Side-chain replacements in an antibody Fv against a Streptomyces TetR/AcrR family protein

The target was a Streptomyces protein containing the C-terminal domain of a TetR/AcrR family transcriptional regulator. The site was a mostly helical surface that mixed hydrophobic and charged side chains.

Target sequence: MRYCGRLLQLLLWSSSLRTLRMGIAEAERVPEIASGYHEAVFEAPTARISAYVSQTWGMTPEEARDTAQAIVGRTVHPELVQALLGTRKPIAEHPDKTALATDVDLNRIAASVRQLLPGKPTHS

Starting Fv: VH: EVKLEESGGGLVQPGGSMKLSCVASGFLMLLFPVNWVRQSPEKGLDWVAEIGSELDDSVTHYAESVKGRFTISRDDSKNSVYLQMNNLRPEDTGIYYCTPDIASILYWGQGTLVTVSA VL: DVVMTQTPLSLPVSLGDQASISCRSSQSLLDSKGNNLLHWFLQKPGQSPKLLIYKASNRFSGVPERFSGSGSGTDFTLKISRVEAEDLGVYFCSQTNYLPITFGGGTKLEIK

A model of the two together, with the target as the first chain:
Amino acid sequence: MRYCGRLLQLLLWSSSLRTLRMGIAEAERVPEIASGYHEAVFEAPTARISAYVSQTWGMTPEEARDTAQAIVGRTVHPELVQALLGTRKPIAEHPDKTALATDVDLNRIAASVRQLLPGKPTHS
Amino acid sequence: EVKLEESGGGLVQPGGSMKLSCVASGFLMLLFPVNWVRQSPEKGLDWVAEIGSELDDSVTHYAESVKGRFTISRDDSKNSVYLQMNNLRPEDTGIYYCTPDIASILYWGQGTLVTVSA
Amino acid sequence: DVVMTQTPLSLPVSLGDQASISCRSSQSLLDSKGNNLLHWFLQKPGQSPKLLIYKASNRFSGVPERFSGSGSGTDFTLKISRVEAEDLGVYFCSQTNYLPITFGGGTKLEIK
């Protein structure tokens, strides 16, 4: 949950948004950069969450990956799209971890995560 | 628009210290692992150190030849990565490149020359 | 450490010739996603390395079609179908599948 909040917090930073917009605009001309942002923002966090979920709930690798993808999707939506399109005000300066609960709605993220996970861990 | 600029190189005596900086514009380094790679005529290209993305807890790794003497660090608010080099040796001489790793592809700045000579 | 062996060390050519450079690794460079994490760079005098081919066979944006990469696992080849004057310099391969990142010793492409 805190990892997901930090991911969104960093993505709502004005520098992150500017960089993502540039990657989107250049995706056809220089696809290697756009692919790099997709990997850093979505694939790597998904893989980290997948490993955690697999270990904690004993899911198969496929189940864990699908669950982690859903968690990342619900974490960033709708705030990331709103910020990219300018309908949500970005965080102006590099966000401090101590401001996490102020910068993002941790309750929304926690609720989304609970809907996607089994009740109790089945391992450890 | 993607730019990398290394700085801080120069002439230093053996045993001395030096700090290199790498500043990026046009992309965020905190999302990617960032390396220092050096080049000399005698040894060619030689990996020095890596710092992981902020989302991977900025885990550091070092080449054996520099472990204990060099420290890689970063300041994400300045979009910068640093290499603190202590107890420098003549074999540390070379051009030092900052190389972000974006989807397993290394990107290179222009380099900064470090000369360690008596 | 993964050892990268490049051959030849020097490759004299005439303009218009085909050139071929080999890179071999001491370990497989195939990652868990099926990608060969082997890349080719060109360094001209006084310049930083510039990417030509990534993941064994993909041309980077803006690289002329006369450059091609092939190979898998441990054996890789860079080919230039018609050498031009702007292609002269030092070519090297690198692998990013393992730490430490390691590099080939380089191949100097030069005019006969």
């Amino acid at each position: 949950m805190r990892y997901c909040g930090r991911l969104l917090q960093l993505l709502l930073w004005s520098s992150s948004l500017r960089t993502l917009r540039m990657g989107i605009a250049e995706a056809e001309r220089v696809p290697e950069i756009a692919s790099g942002y997709h990997e850093a923002v979505f694939e790597a966090p998904t893989a980290r969450i997948s490993a955690y979920v697999s270990q904690t709930w004993g899911m198969t690798p496929e189940e864990a990956r699908d669950t982690a993808q859903a968690i990342v999707g619900r974490t960033v939506h709708p705030e990331l799209v709103q910020a990219l399109l300018g309908t949500r005000k970005p965080i102006a300066e590099h966000p401090d971890k101590t401001a996490l609960a102020t910068d993002v709605d941790l309750n929304r993220i926690a609720a989304s995560v609970r809907q996607l996970l089994p009740g109790k861990p089945t391992h450890s | 628009e993607v730019k990398l600029e290394e700085s801080g190189g120069g002439l230093v005596q053996p045993g001395g210290s030096m700090k290199l900086s790498c500043v990026a514009s046009g992309f965020l380094m905190l999302l990617f692992p960032v390396n220092w790679v050096r080049q000399s005529p005698e040894k060619g290209l030689d990996w020095v150190a890596e710092i992981g993305s902020e989302l991977d807890d900025s885990v550091t790794h070092y080449a054996e030849s520099v472990k204990g003497r060099f420290t890689i660090s970063r300041d994400d608010s300045k979009n910068s990565v640093y290499l603190q080099m202590n107890n420098l040796r003549p074999e540390d001489t070379g051009i030092y490149y900052c190389t972000p790793d974006i989807a397993s592809i290394l990107y290179w700045g222009q380099g900064t020359l470090v000369t360690v000579s008596a | 450490d993964v050892v990268m062996t490049q051959t030849p060390l020097s490759l004299p050519v005439s303009l218009g010739d085909q050139a071929s450079i080999s890179c071999r690794s001491s370990q497989s460079l195939l990652d868990s996603k099926g990608n060969n994490l082997l890349h080719w760079f060109l360094q001209k005098p006084g310049q930083s390395p510039k990417l030509l081919i990534y993941k064994a066979s993909n041309r980077f944006s803006g690289v002329p079609e006369r450059f091609s990469g092939s190979g898998s696992g441990t054996d890789f080849t860079l080919k230039i179908s018609r050498v031009e004057a702007e292609d002269l310099g030092v070519y090297f391969c690198s692998q990013t599948n393992y730490l430490p990142i390691t590099f080939g010793g380089g191949t100097k492409l030069e005019i006969k």

Residues are numbered sequentially along each chain, not by an antibody scheme. All structures were predicted, and every outcome came from comparing computed interfaces, not from measurement.

In the starting model, CDR-H1 lay against target Trp13 and the helix from Gly36 to Val41. CDR-H2 met target Leu7, Leu10, Arg6 and Arg48, while CDR-H3 and the light chain gathered near target Glu32 and Ile33. Each step was made on the best design so far, called the baseline, and compared with it.

Step 1, heavy F32L + light R59I, gave a better predicted binder. In CDR-H1, heavy Phe32 had covered target Gly36, Tyr37 and Ala40, whereas the smaller leucine kept only Tyr37. Light residue 59, in CDR-L2, merely grazed target Glu32 before and after. Elsewhere, heavy Glu54 gained a salt bridge to target Lys97. Neither replacement could be credited separately, and both entered the baseline.

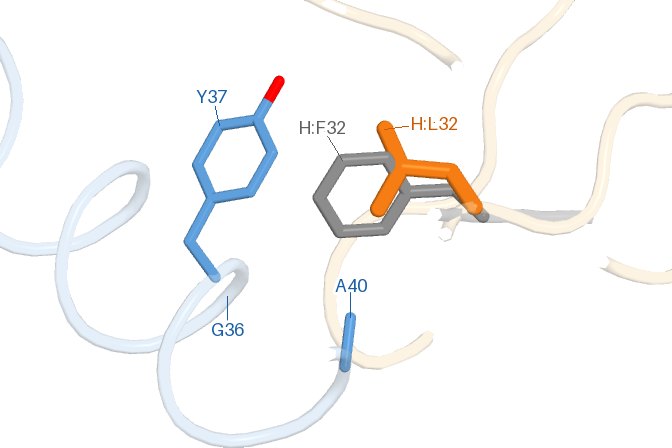
Heavy F32L, with the old side chain in gray, the new one in orange, and target Gly36, Tyr37 and Ala40 in blue. Throughout, dashed lines are the polar contacts of just the one model drawn; the text goes by what most predictions agree on, which may be fewer bonds.

Step 2, heavy L30Y in CDR-H1, produced a poorer predicted binder and was dropped. The leucine had rested against target Leu10 and Trp13. Tyrosine kept Trp13 and hydrogen-bonded to target Ser16 but left Leu10, and heavy Leu28 lost target Trp13 and Ser15. The new polar contacts apparently did not make up for the disturbed hydrophobic fit.

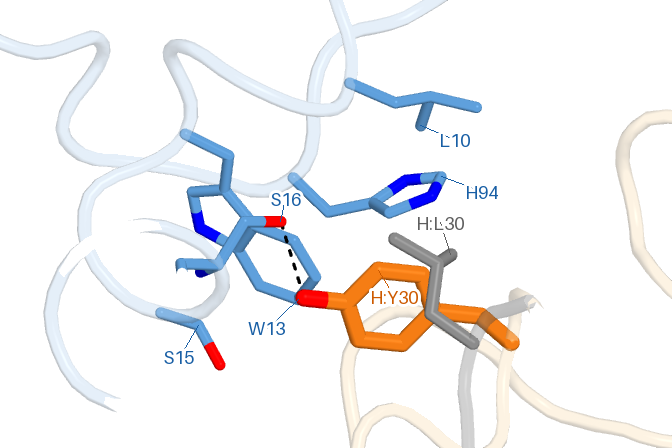
Heavy L30Y with target Leu10, Trp13, Ser15, Ser16 and His94.

In step 3, heavy L32V made a poorer predicted binder, so leucine stayed. Leucine had reached target Tyr37, while valine only brushed Ala40. The shorter, beta-branched side chain probably could not span the gap to this helix.

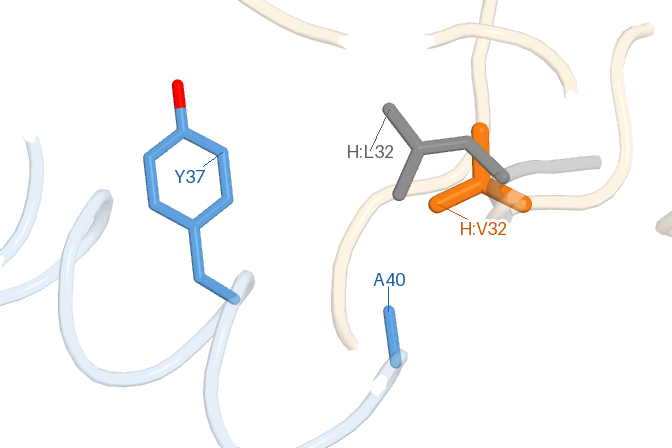
Heavy L32V with target Tyr37 and Ala40.

Step 4, heavy M29F in CDR-H1, yielded a better predicted binder and was carried forward. Neither methionine nor phenylalanine made lasting contact with the target, so the contacts did not explain the gain. The ring may have helped support the loop from within.

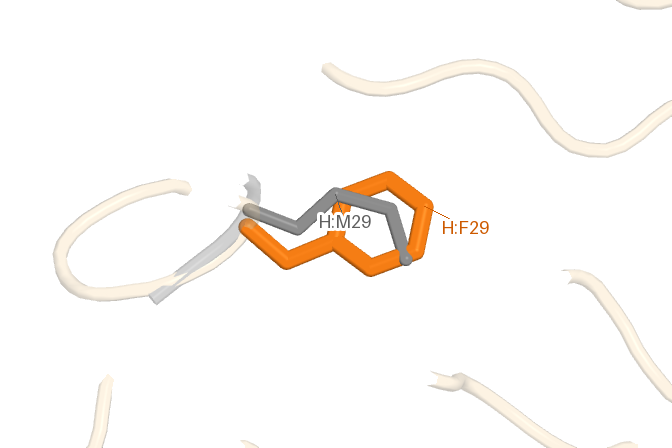
Heavy M29F, with no target residue near enough to be drawn.

With light F60Y in step 5, the design was a comparable predicted binder, and the baseline stood. Either ring at this CDR-L2 position lay against target Glu32, and the added hydroxyl found no partner on the target.

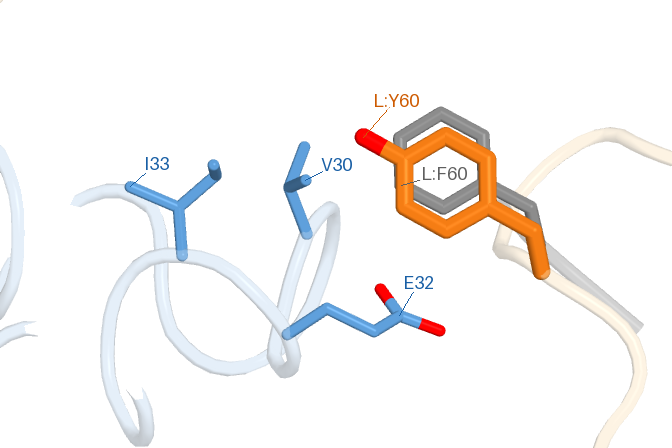
Light F60Y with target Val30, Glu32 and Ile33.

Step 6, heavy E54L + light Y54H, gave a far poorer predicted binder, and neither replacement was kept. Heavy Glu54, in CDR-H2, had formed salt bridges with target Arg6 and Lys97, which leucine exchanged for a nonpolar contact with target Leu10. In the light framework, histidine preserved the tyrosine's packing and hydrogen bonding with target Glu32. The lost charge pairing was a plausible cause, but the replacements were not tested apart.

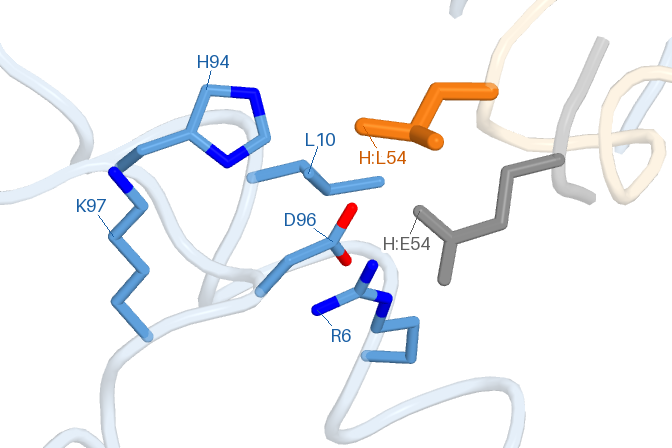
Heavy E54L with target Arg6, Leu10, His94, Asp96 and Lys97.

Heavy L28Q, in step 7, led to a poorer predicted binder and was set aside. This CDR-H1 leucine had touched target Trp13, Ser15 and Thr19. Glutamine retained only Thr19 of these, adding a backbone hydrogen bond to target Tyr37, and heavy Glu54 lost its salt bridge to target Lys97. A polar amide seemed less suited to this surface than a hydrocarbon side chain.

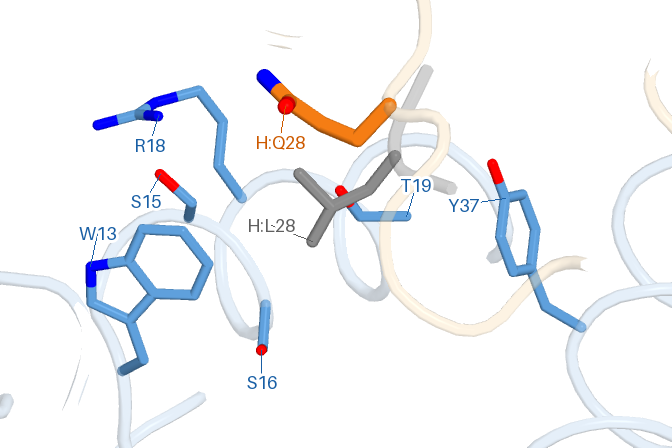
Heavy L28Q with target Trp13, Ser15, Ser16, Arg18, Thr19 and Tyr37.

Step 8, heavy S104H in CDR-H3, left the design about as good a predicted binder and was not adopted. Serine had no persistent target contact, and the larger histidine only skimmed target Glu39, suggesting a position at the rim of the interface.

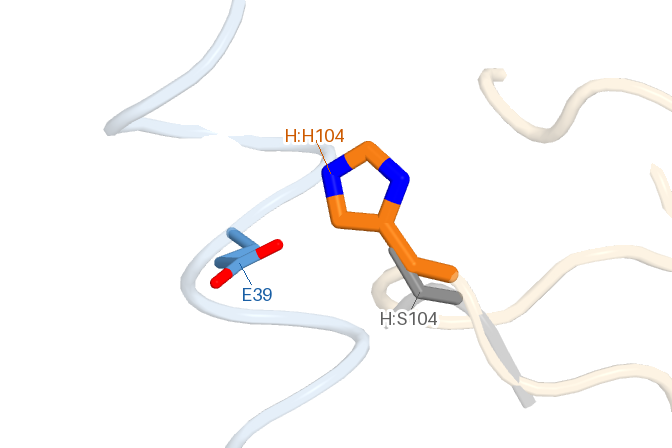
Heavy S104H with target Glu39.

In step 9, heavy F27L in CDR-H1 gave neither a better nor a poorer predicted binder, and phenylalanine remained. The ring had made only glancing contact with target Tyr37. Leucine sat more fully against that residue, without evident benefit.

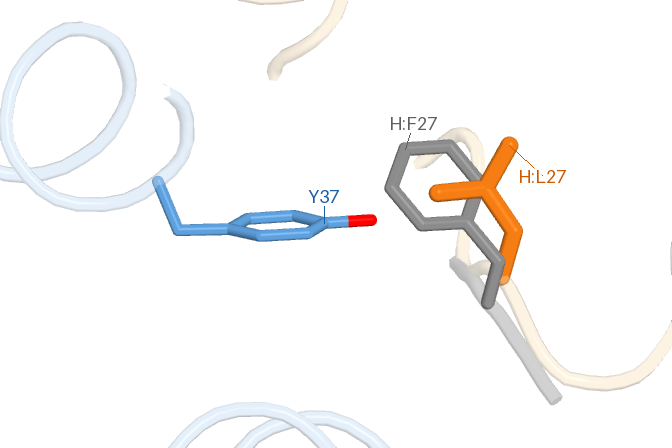
Heavy F27L with target Tyr37.

Step 10, heavy I102V in CDR-H3, resulted in a similar predicted binder, leaving the baseline unchanged. Both side chains lay over target Gly36, where the lack of a side chain exposes the helix backbone. Isoleucine's extra carbon appeared dispensable for that contact.

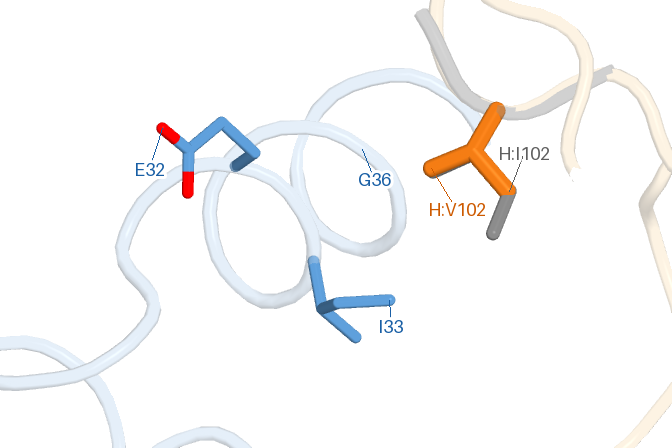
Heavy I102V with target Glu32, Ile33 and Gly36.

After heavy F27Y in step 11, the design was a poorer predicted binder and was discarded. Tyrosine, like phenylalanine, hardly reached target Tyr37, but its neighbours shifted: heavy Leu28 lost target Trp13, and heavy Leu30 traded target Leu10 for Ser15. Since leucine had been tolerated here, the hydroxyl may have unsettled the loop's placement.

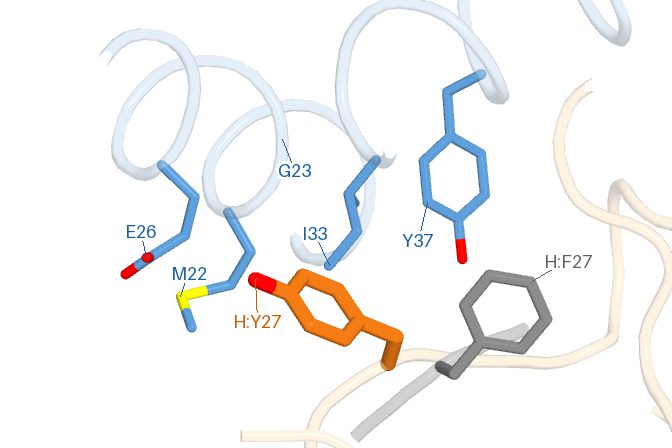
Heavy F27Y with target Met22, Gly23, Glu26, Ile33 and Tyr37.

Step 12, heavy L32F, restored the starting residue and gave a better predicted binder, which became the baseline. Leucine by then only grazed target Ala40, whereas the ring spread over Gly36, Tyr37 and Ala40. Heavy Leu28 also moved from target Trp13 and Ser15 onto Tyr37. Glycine and alanine one turn apart leave a shallow patch on a helix, which a broad ring probably filled best. Leucine was thus the less favored residue in this background, although it had been part of the improvement in step 1.

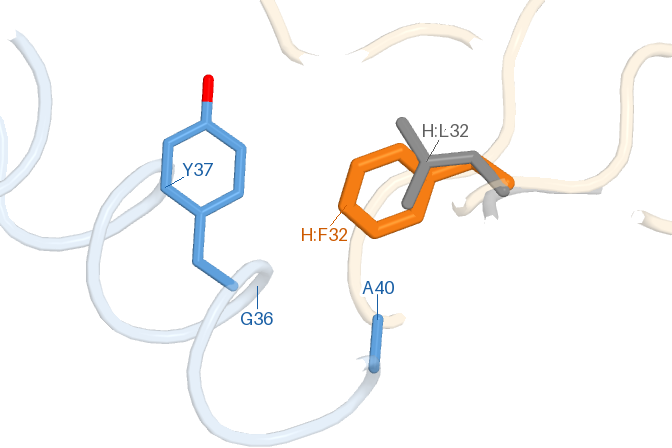
Heavy L32F with target Gly36, Tyr37 and Ala40.

In step 13, heavy F32Y made a poorer predicted binder, so phenylalanine was retained. Tyrosine still covered target Gly36 and Ala40 and hydrogen-bonded to the backbone of Gly36 and Tyr37, but it no longer packed against Tyr37. Heavy Leu28 lost its backbone hydrogen bond to that residue, and heavy Leu31 lost target Val41. Accommodating the hydroxyl seemed to cost more than its bonds returned.

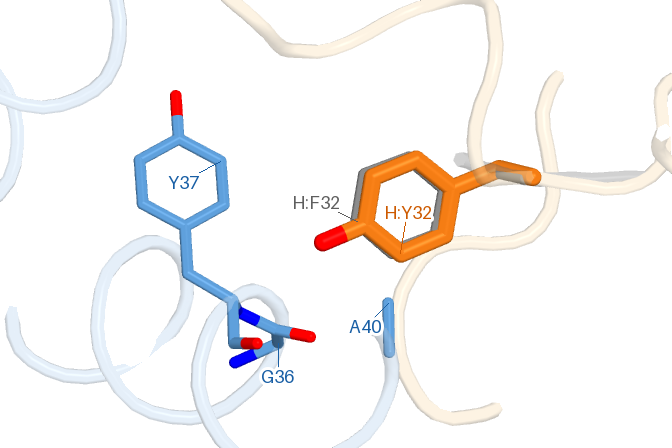
Heavy F32Y with target Gly36, Tyr37 and Ala40.

Step 14, heavy L55R in CDR-H2, produced a far poorer predicted binder and was rejected. Leucine had nestled among target Tyr3, Arg6, Leu7 and Leu10, with a backbone hydrogen bond to Arg48. Arginine kept only Tyr3 and bonded to the backbone of target Ala40. The salt bridges from heavy Asp56 and Asp57 to target Arg48 disappeared, as did that from heavy Glu54 to target Lys97. A long, positive side chain was likely a mismatch for a hydrophobic patch flanked by positive charges.

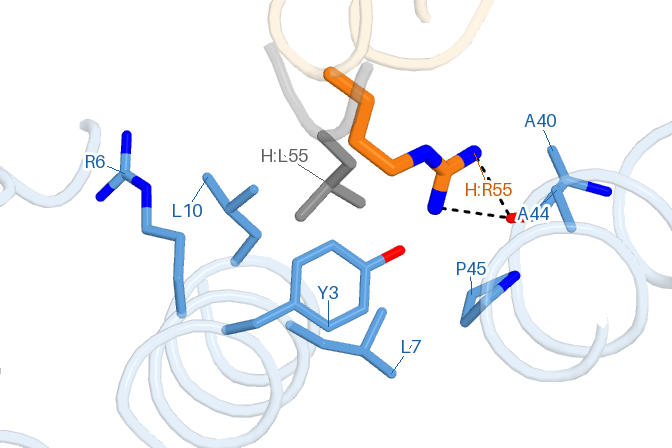
Heavy L55R with target Tyr3, Arg6, Leu7, Leu10, Ala40, Ala44 and Pro45.

Step 15, heavy E54I + heavy L55M, gave a far poorer predicted binder, and the baseline held. Isoleucine touched target Leu10 but could not replace the salt bridges to Arg6 and Lys97. Methionine kept the leucine's contacts apart from target Arg6, while CDR-H1 lost some packing. The result echoed step 6 and was consistent with a need for negative charge at heavy position 54, though methionine could also have contributed.

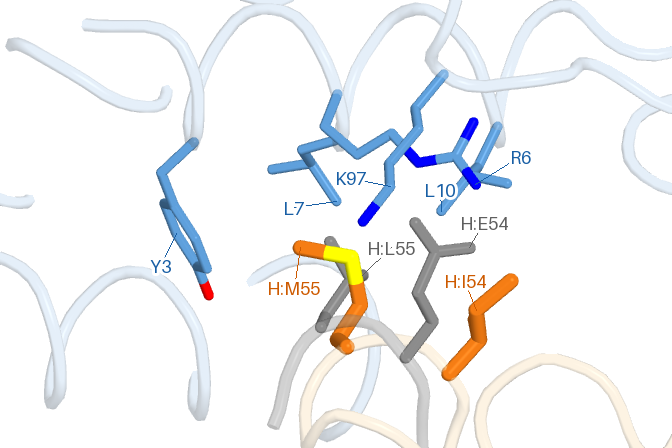
Heavy E54I + heavy L55M with target Tyr3, Arg6, Leu7, Leu10 and Lys97.

The best design overall was the baseline from step 12, which differed from the start by heavy M29F + light R59I. It was a far better predicted binder than the starting Fv, and its interface was modelled with confidence. Neither new side chain made substantial target contact, so the contacts left the gain largely unexplained, and light R59I was never tried alone.

Final Fv: VH: EVKLEESGGGLVQPGGSMKLSCVASGFLFLLFPVNWVRQSPEKGLDWVAEIGSELDDSVTHYAESVKGRFTISRDDSKNSVYLQMNNLRPEDTGIYYCTPDIASILYWGQGTLVTVSA VL: DVVMTQTPLSLPVSLGDQASISCRSSQSLLDSKGNNLLHWFLQKPGQSPKLLIYKASNIFSGVPERFSGSGSGTDFTLKISRVEAEDLGVYFCSQTNYLPITFGGGTKLEIK

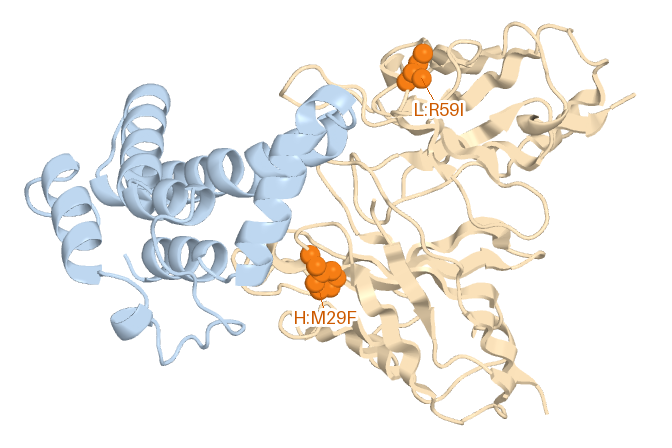
The whole final complex, with the target in pale blue, the binder in pale orange, and heavy Phe29 and light Ile59 as orange spheres.

Taken together, the predictions favored a hydrophobic CDR-H1, with heavy Phe32 over target Gly36, Tyr37 and Ala40, heavy Leu30 against target Leu10 and Trp13, heavy Leu28 near target Thr19 and Tyr37, and phenylalanine at the noncontacting heavy position 29. In CDR-H2 they favored leucine at heavy position 55, against target Leu7 and Leu10, with acidic neighbours facing target Arg6, Lys97 and Arg48. The case for heavy Glu54 rested on paired replacements, and that for heavy Asp56 and Asp57 on contacts alone. Light Tyr54, Phe60 and Ser61 completed the interface around target Glu32.

The predictions tolerated light F60Y and heavy F27L, I102V and S104H. They disfavored tyrosine at heavy positions 27, 30 and 32, even where it added hydrogen bonds, along with glutamine at heavy 28 and smaller aliphatic side chains at heavy 32. The designs most clearly to avoid, by prediction, were those that put arginine at heavy 55 or lacked the acid at heavy 54.